# Fitting a minibinder to a DUF3298 domain

How can a small protein cover greasy side chains on both helices and strands while satisfying the polar backbone beside them? This site, on a DUF3298 domain-containing protein from Bacillota, poses that problem to a 64-residue minibinder. All structures and effects on binding here are a model's educated guesses, not measurements.

Target: MVNQAAERIVNAKLMEMSQVKRLPEQPLDYTYTGDYEVVFFHKTLLELELNGYNYPFGAAHGMPSRMYAIINLSNGHMYSLQELFKPGSRYLEELSRLVGQQIKNDPQYAYVFPGSYTGIKADQLFYVTNEALHLVFAPYDIGPYAVGFPEFTIPFDDIMNIVNTEGEFWQSFH

Starting binder: MKLRIRIRLEQEGDRIRVEFILEDDDDTLRVVVYRPSPQDALDAIAQILAALRRAGIDFELVRG

Computed backbone of the complex, before any changes:
Amino acid sequence: MVNQAAERIVNAKLMEMSQVKRLPEQPLDYTYTGDYEVVFFHKTLLELELNGYNYPFGAAHGMPSRMYAIINLSNGHMYSLQELFKPGSRYLEELSRLVGQQIKNDPQYAYVFPGSYTGIKADQLFYVTNEALHLVFAPYDIGPYAVGFPEFTIPFDDIMNIVNTEGEFWQSFH
Amino acid sequence: MKLRIRIRLEQEGDRIRVEFILEDDDDTLRVVVYRPSPQDALDAIAQILAALRRAGIDFELVRG
Repeated sequence: MVNQAAERIVNAKLMEMSQVKRLPEQPLDYTYTGDYEVVFFHKTLLELELNGYNYPFGAAHGMPSRMYAIINLSNGHMYSLQELFKPGSRYLEELSRLVGQQIKNDPQYAYVFPGSYTGIKADQLFYVTNEALHLVFAPYDIGPYAVGFPEFTIPFDDIMNIVNTEGEFWQSFH
Repeated sequence: MKLRIRIRLEQEGDRIRVEFILEDDDDTLRVVVYRPSPQDALDAIAQILAALRRAGIDFELVRG
């Protein structure tokens, strides 16, 4: 028997969503198909990887796409990368340095195009596990299409000086 | 006994169709919401899952 409470909750939430301000009336400029995977679930933190294929109108072919949802299930908040770090920290500079070192020193990244890596962005694709921060690039960002989505792993042990361990995001999975 | 939730996303016209499939041992419930973009679809998923968790509904996400 499907949980009737779950049905009522889902329906109530859908009614709330229908009252959100409408976007400007414009057609979508792409088509989308997608699938998801749970990449991490611990304590109140759930992380979804949404894999898709975007076909912009007028393009000769589509592109694979990826998004991450980093969700605190206790309140529905989706975390940004910045929320993992101490306020005022220079976290983008430090992450950029660490990824740059991996690109230089690890042969598995020899495919990275010269000059293509310019650092970590505030809206960088990411997810966390208990032990590490994972930073993800889109196809063509720093390498050829065939590599897909390049991923760099930074152990938390290497960045504890900038991580906000008193913050809600860190405590959602620690 | 644990509620299993499968979530499917696909383009339908100029909207993203988000289907929630909720299953227990006996029954299946299908609920559909339409969102204007993949990002809005992801926000809807987050809000619905959080609402279920806050209400004490024990569930697992299954790929499908």

Every swap changes the binder, and each design is compared with the reference, the best so far.

## L22M

Problem: Leu22, in the second strand, grazes target Val2, Ala6 and Val10. Would L22M bind more weakly or more strongly?

Solution: Probably neither; predicted binding is roughly equal, and the reference stays. The pose is too uncertain to interpret.

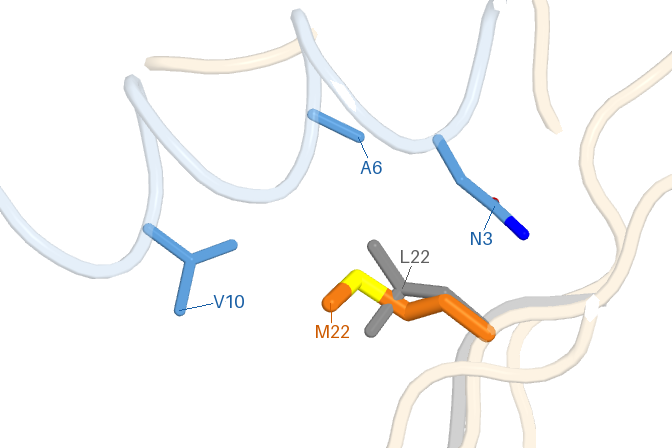
L22M near target Asn3, Ala6 and Val10, with the old side chain gray, the new one orange and target residues blue. These views use one predicted model apiece and draw its polar contacts as dashes; some don't hold up in repeat predictions, and the text doesn't count them.

## Q11T, D14G, D40E

Problem: First-strand Gln11 touches target Leu28, Thr31 and Tyr32, hydrogen-bonding to Tyr32's backbone. Loop residue Asp14 touches target Leu28; helical Asp40 has no steady partner. State how these swaps alter the interaction.

Solution: The predicted interaction is greatly enhanced, making this the reference. Thr11 keeps the hydrogen bonds, Gly14 and Leu9 gain backbone bonds to target Leu28 and Gly34 respectively, and Glu40 remains unpartnered. Strand-favoring threonine and flexible glycine may together improve backbone pairing.

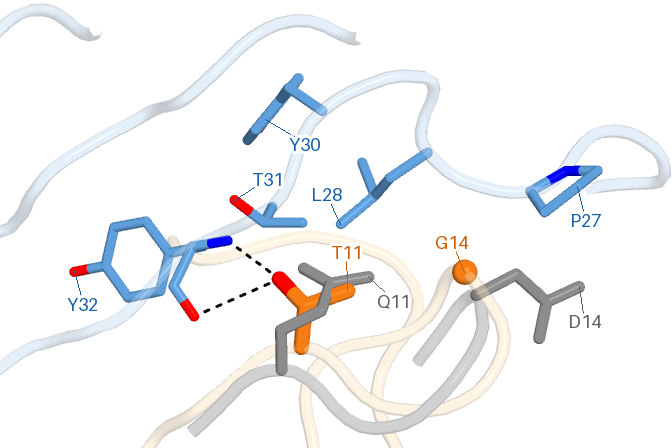
Q11T and D14G beside target Leu28, Thr31 and Tyr32.

## T11Q, D27G, P38L

Problem: Thr11 pairs with target Tyr32, which helical Pro38 also touches. Third-strand Asp27 rests against target Met1 and Val2. What happens with these swaps?

Solution: Predicted binding weakens; the reference stays. Leu38 adds target Met67, but Gly27 makes little contact and Gln11 loses a hydrogen bond. The backbone bonds from binder Leu9 and Gly14 also vanish, suggesting poorer pairing.

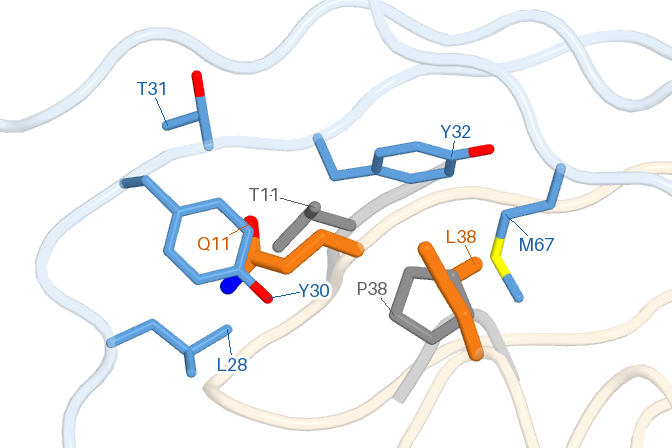
T11Q and P38L near target Leu28, Tyr32 and Met67.

## R6A, P38R, D43L

Problem: First-strand Arg6 brushes target Tyr36, Pro38 touches target Tyr32, and helical Asp43 forms a salt bridge with target Lys21. Do these swaps cost any binding?

Solution: Yes, predicted binding falls; the reference stays. Ala6 changes little, Arg38 adds target Met67 and Ser65, and Leu43 meets target Met78. Losing the salt bridge or placing charge beside methionine may outweigh these gains.

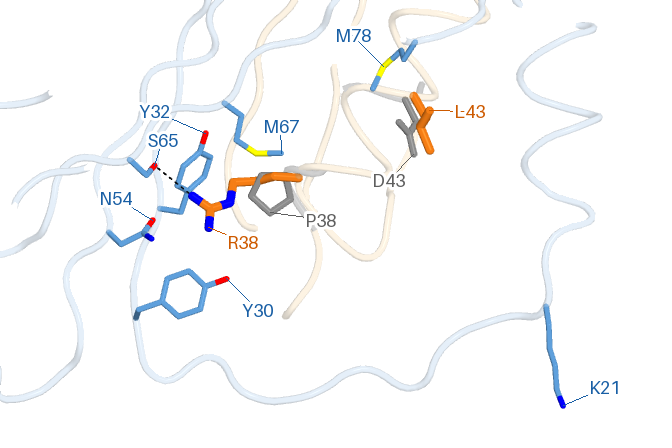
P38R and D43L near target Lys21, Tyr32, Ser65 and Met78.

## P38L, L42A

Problem: Pro38 touches target Tyr32, while Leu42, further along the helix, meets target Leu50, Met67 and Ala69. Would this variant bind more weakly or more strongly?

Solution: Much more strongly, the model predicts, and it becomes the reference. Leu38 spans target Tyr32 and Met67; Ala42 touches target Met67 and Met78. Shifting bulk along the helix may seat it better, though neither swap is tested alone.

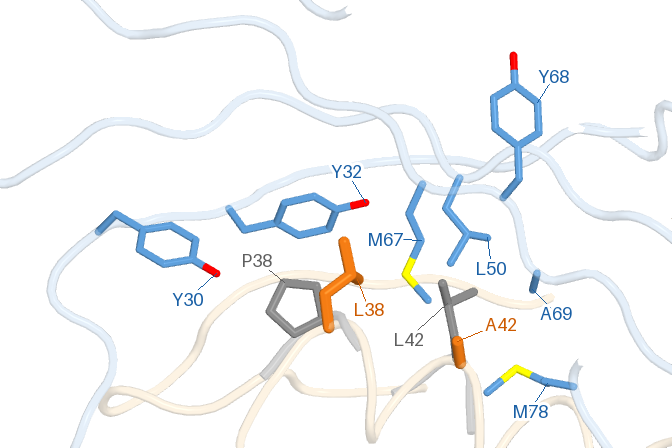
P38L and L42A among target Tyr32, Leu50, Met67 and Met78.

## R35Y, Q39M

Problem: Third-strand Arg35 grazes target Met17; helical Gln39 grazes target Met67 and Met78. State how these swaps alter the interaction.

Solution: The predicted interaction is greatly diminished; the reference stays. Met39 settles against target Met67, while Tyr35 only brushes target Leu14. The binder loses its hold on target Leu28, and its Leu38 leaves target Tyr32, suggesting displacement.

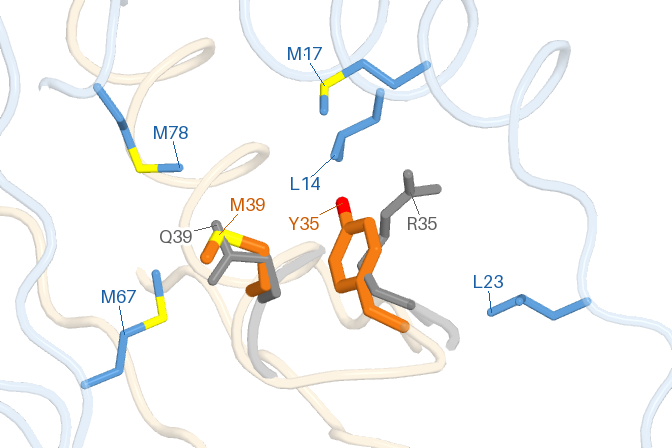
R35Y and Q39M near target Leu14, Met17 and Met67.

## E10K, I16L

Problem: First-strand Glu10 brushes target Tyr32 and Thr33; second-strand Ile16 lies against target Leu28 and Tyr32. What happens with these swaps?

Solution: Predicted binding is roughly unchanged; the reference stays. Lys10 rests on target Thr33, while Leu16 keeps only target Tyr32. The gain and loss may cancel.

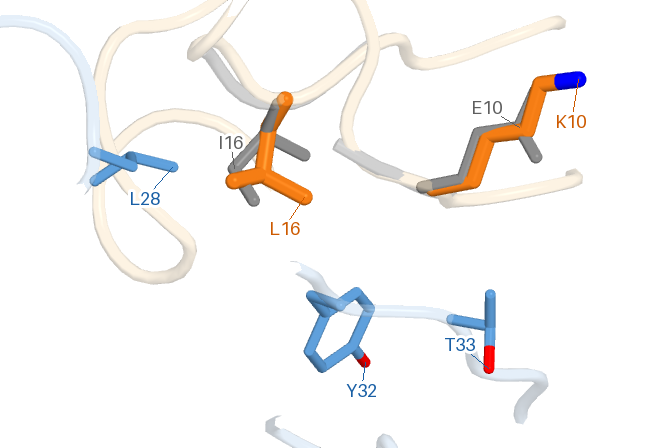
E10K and I16L beside target Leu28, Tyr32 and Thr33.

## T11H, A46V, A51M

Problem: Thr11 pairs with target Tyr32. On the helix, Ala46 meets target Ile71 and Met78, and Ala51 meets target Lys13. Do these swaps cost any binding?

Solution: Yes, the predicted loss is large; the reference stays. No reliable pose emerges. Every swap adds bulk, so crowding is plausible but unconfirmed.

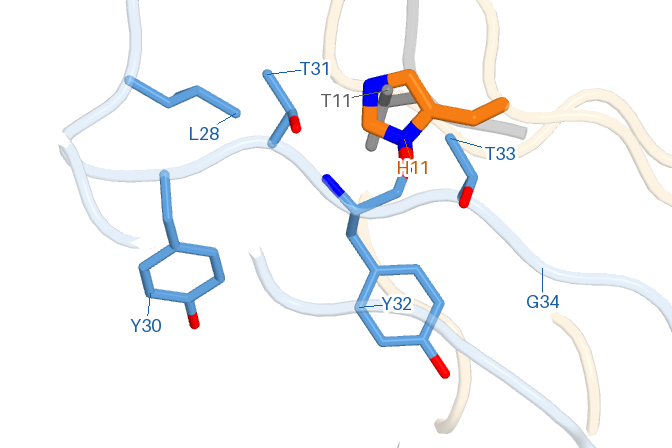
T11H beside target Thr31, Tyr32 and Thr33.

## D26F, L38I, L52M

Problem: Loop residue Asp26 grazes target Met1, Leu38 spans target Tyr32 and Met67, and helical Leu52 nestles against target Ala6, Ile9 and Val10. Would this variant bind more weakly or more strongly?

Solution: Much more weakly, by prediction; the reference stays. Phe26 gains nothing and Ile38 keeps the same partners, but Met52 only skims its patch, and binder Ile48 loses target Val10. Looser packing between the helices may be responsible.

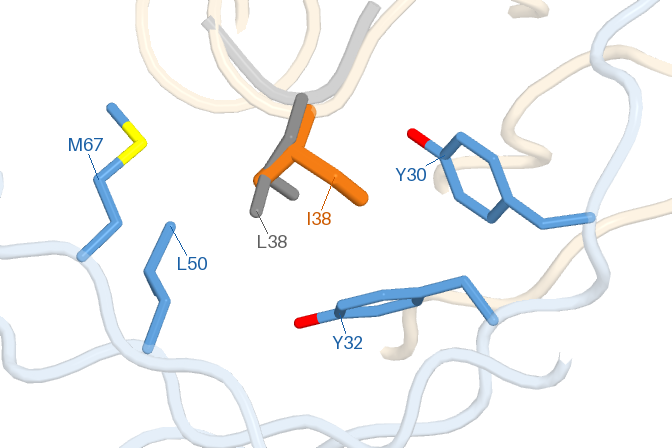
L38I near target Tyr32 and Met67.

## R15G, A42W

Problem: Second-strand Arg15 brushes target Leu28; Ala42 touches target Met67 and Met78. State how these swaps alter the interaction.

Solution: The predicted interaction is diminished; the reference stays. Gly15 still makes little contact. Trp42 reaches target Tyr36, Leu48, Leu50 and Met78, yet binder Ile16, Ile48 and Leu61 each lose a partner. The large ring may wedge the surfaces apart.

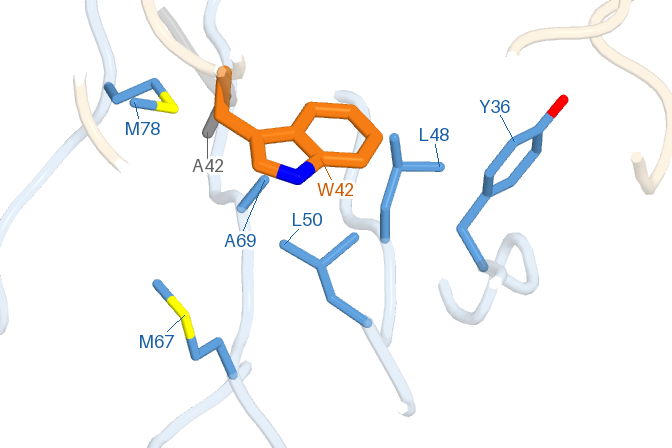
A42W among target Tyr36, Leu48, Leu50 and Met78.

## R53Y

Problem: Arg53, late in the helix, touches target Leu73. What happens if we go with R53Y?

Solution: Predicted binding improves, and this becomes the reference. Tyr53 keeps target Leu73 and adds Thr44 and Ser74. This lone swap earns the credit, probably because a flat ring covers these loops better than a flexible, charged chain.

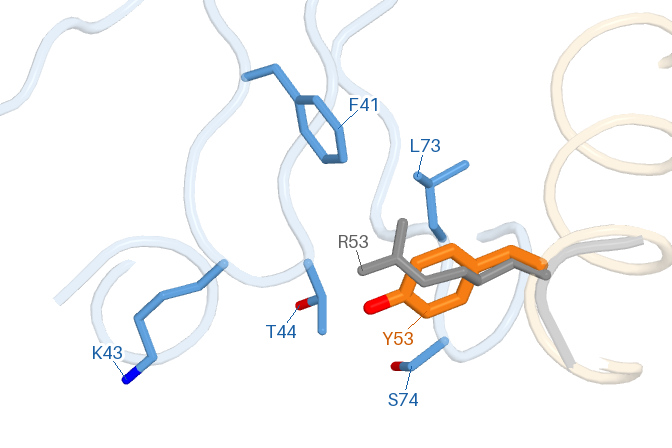
R53Y against target Thr44, Leu73 and Ser74.

## L22E, A46E

Problem: Leu22 grazes target Val2, Ala6 and Val10; Ala46 meets target Ile71 and Met78. Do these swaps cost any binding?

Solution: Yes, predicted binding drops sharply; the reference stays. The pose is unreliable, but both swaps put charge in greasy surroundings, where shedding water is presumably costly.

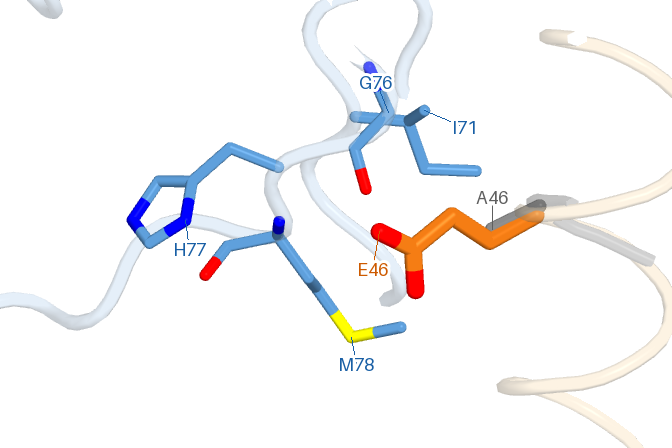
A46E near target Ile71 and Met78.

## D43G, A51L

Problem: Asp43 now grazes target Met78, and Ala51 touches target Lys13. Would this variant bind more weakly or more strongly?

Solution: Probably neither; the predictions are roughly equal, and the reference stays. Gly43 remains marginal. Leu51 gains target Ile9 while binder Ala55 loses it, apparently an even trade.

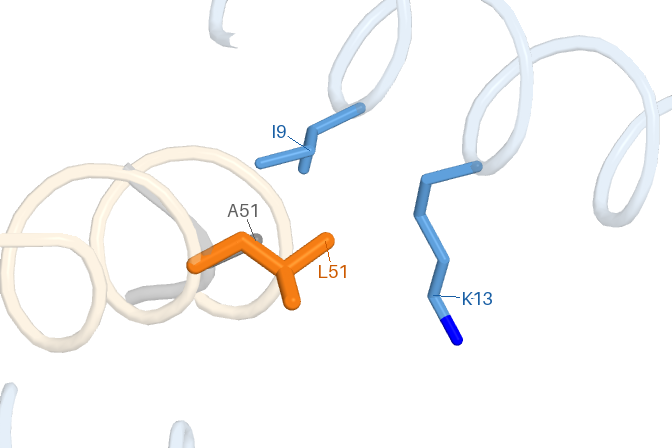
A51L beside target Ile9 and Lys13.

## D43K, Q47S, G64N

Problem: Asp43 grazes target Met78. Helical Gln47 touches target Met17 and hydrogen-bonds to target Gly76's backbone. Terminal Gly64 has no steady partner. State how these swaps alter the interaction.

Solution: The predicted interaction is essentially unaltered; the reference stays. Lys43 rests on target Met78 and Asn64 hydrogen-bonds to target Asp35, perhaps offsetting the shorter Ser47's lost bond and packing.

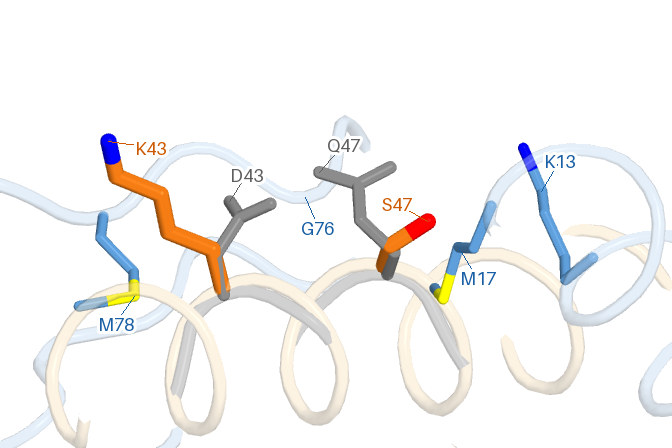
D43K and Q47S near target Met17, Gly76 and Met78.

## L9T, R35W, I48Y

Problem: First-strand Leu9 pairs with target Gly34 and touches target Leu50. Arg35 sits near like-charged target Arg22. Helical Ile48 contacts target Val10, Lys13, Leu14 and Met17. What happens with these swaps?

Solution: Predicted binding gets much weaker; the reference stays. Trp35 reaches target Met17, but Thr9 keeps only its backbone bond and Tyr48 only target Val10. Lost hydrophobic packing is the likely cause.

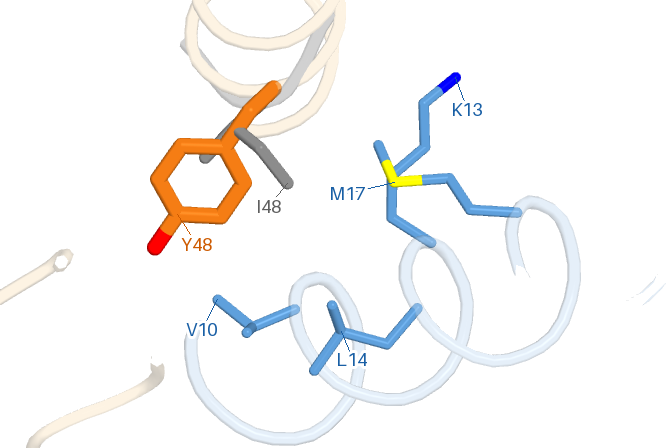
I48Y near target Val10, Lys13, Leu14 and Met17.

## D27G, R63P, G64N

Problem: Asp27 touches target Met1 and Val2, hydrogen-bonding to Met1's backbone. Tail residue Arg63 forms a salt bridge with target Asp35 and bonds to target Tyr36's backbone. Gly64 is unpartnered. Do these swaps cost any binding?

Solution: No, predicted binding improves, making this the reference. Gly27 and Pro63 give up their predecessors' bonds, while Asn64 hydrogen-bonds to target Asp35 and binder Leu61 gains target Leu48. Proline may stiffen the tail, but the contacts do not clearly explain the gain.

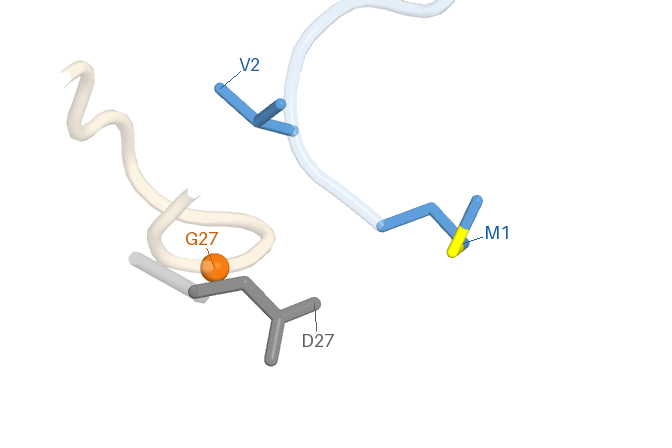
D27G beside target Met1 and Val2.

## What this target wants

The last reference is the overall best, with a confidently modelled interface and far better predicted binding than the start. It carries Q11T, D14G, D27G, P38L, D40E, L42A, R53Y, R63P and G64N.

Final binder: MKLRIRIRLETEGGRIRVEFILEDDDGTLRVVVYRPSLQEAADAIAQILAALYRAGIDFELVPN

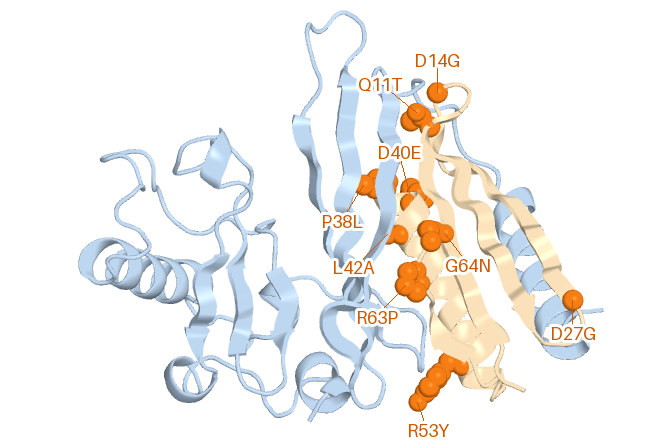
The final complex, with the target pale blue, the binder pale orange and side chains changed from the start as orange spheres.

The predictions favor backbone pairing from binder Ile7, Leu9, Thr11 and Gly14 to target Tyr36, Gly34, Tyr32 and Leu28, respectively. They also favor branched hydrophobic residues on the binder helix: Leu38 against target Tyr32 and Met67, and Ile48 and Leu52 against the target helix around Val10. Small alanines suit binder positions 42 and 46, beside target Met78, and tyrosine suits position 53, over target Leu73.

Most swaps come in groups, so only Tyr53's predicted benefit is isolated. With that caution, the predictions argue against charge at binder positions 22 and 46, extra bulk at 11, 42 and 46, aromatic rings at 35 and 48, and new contacts bought by loosening existing ones.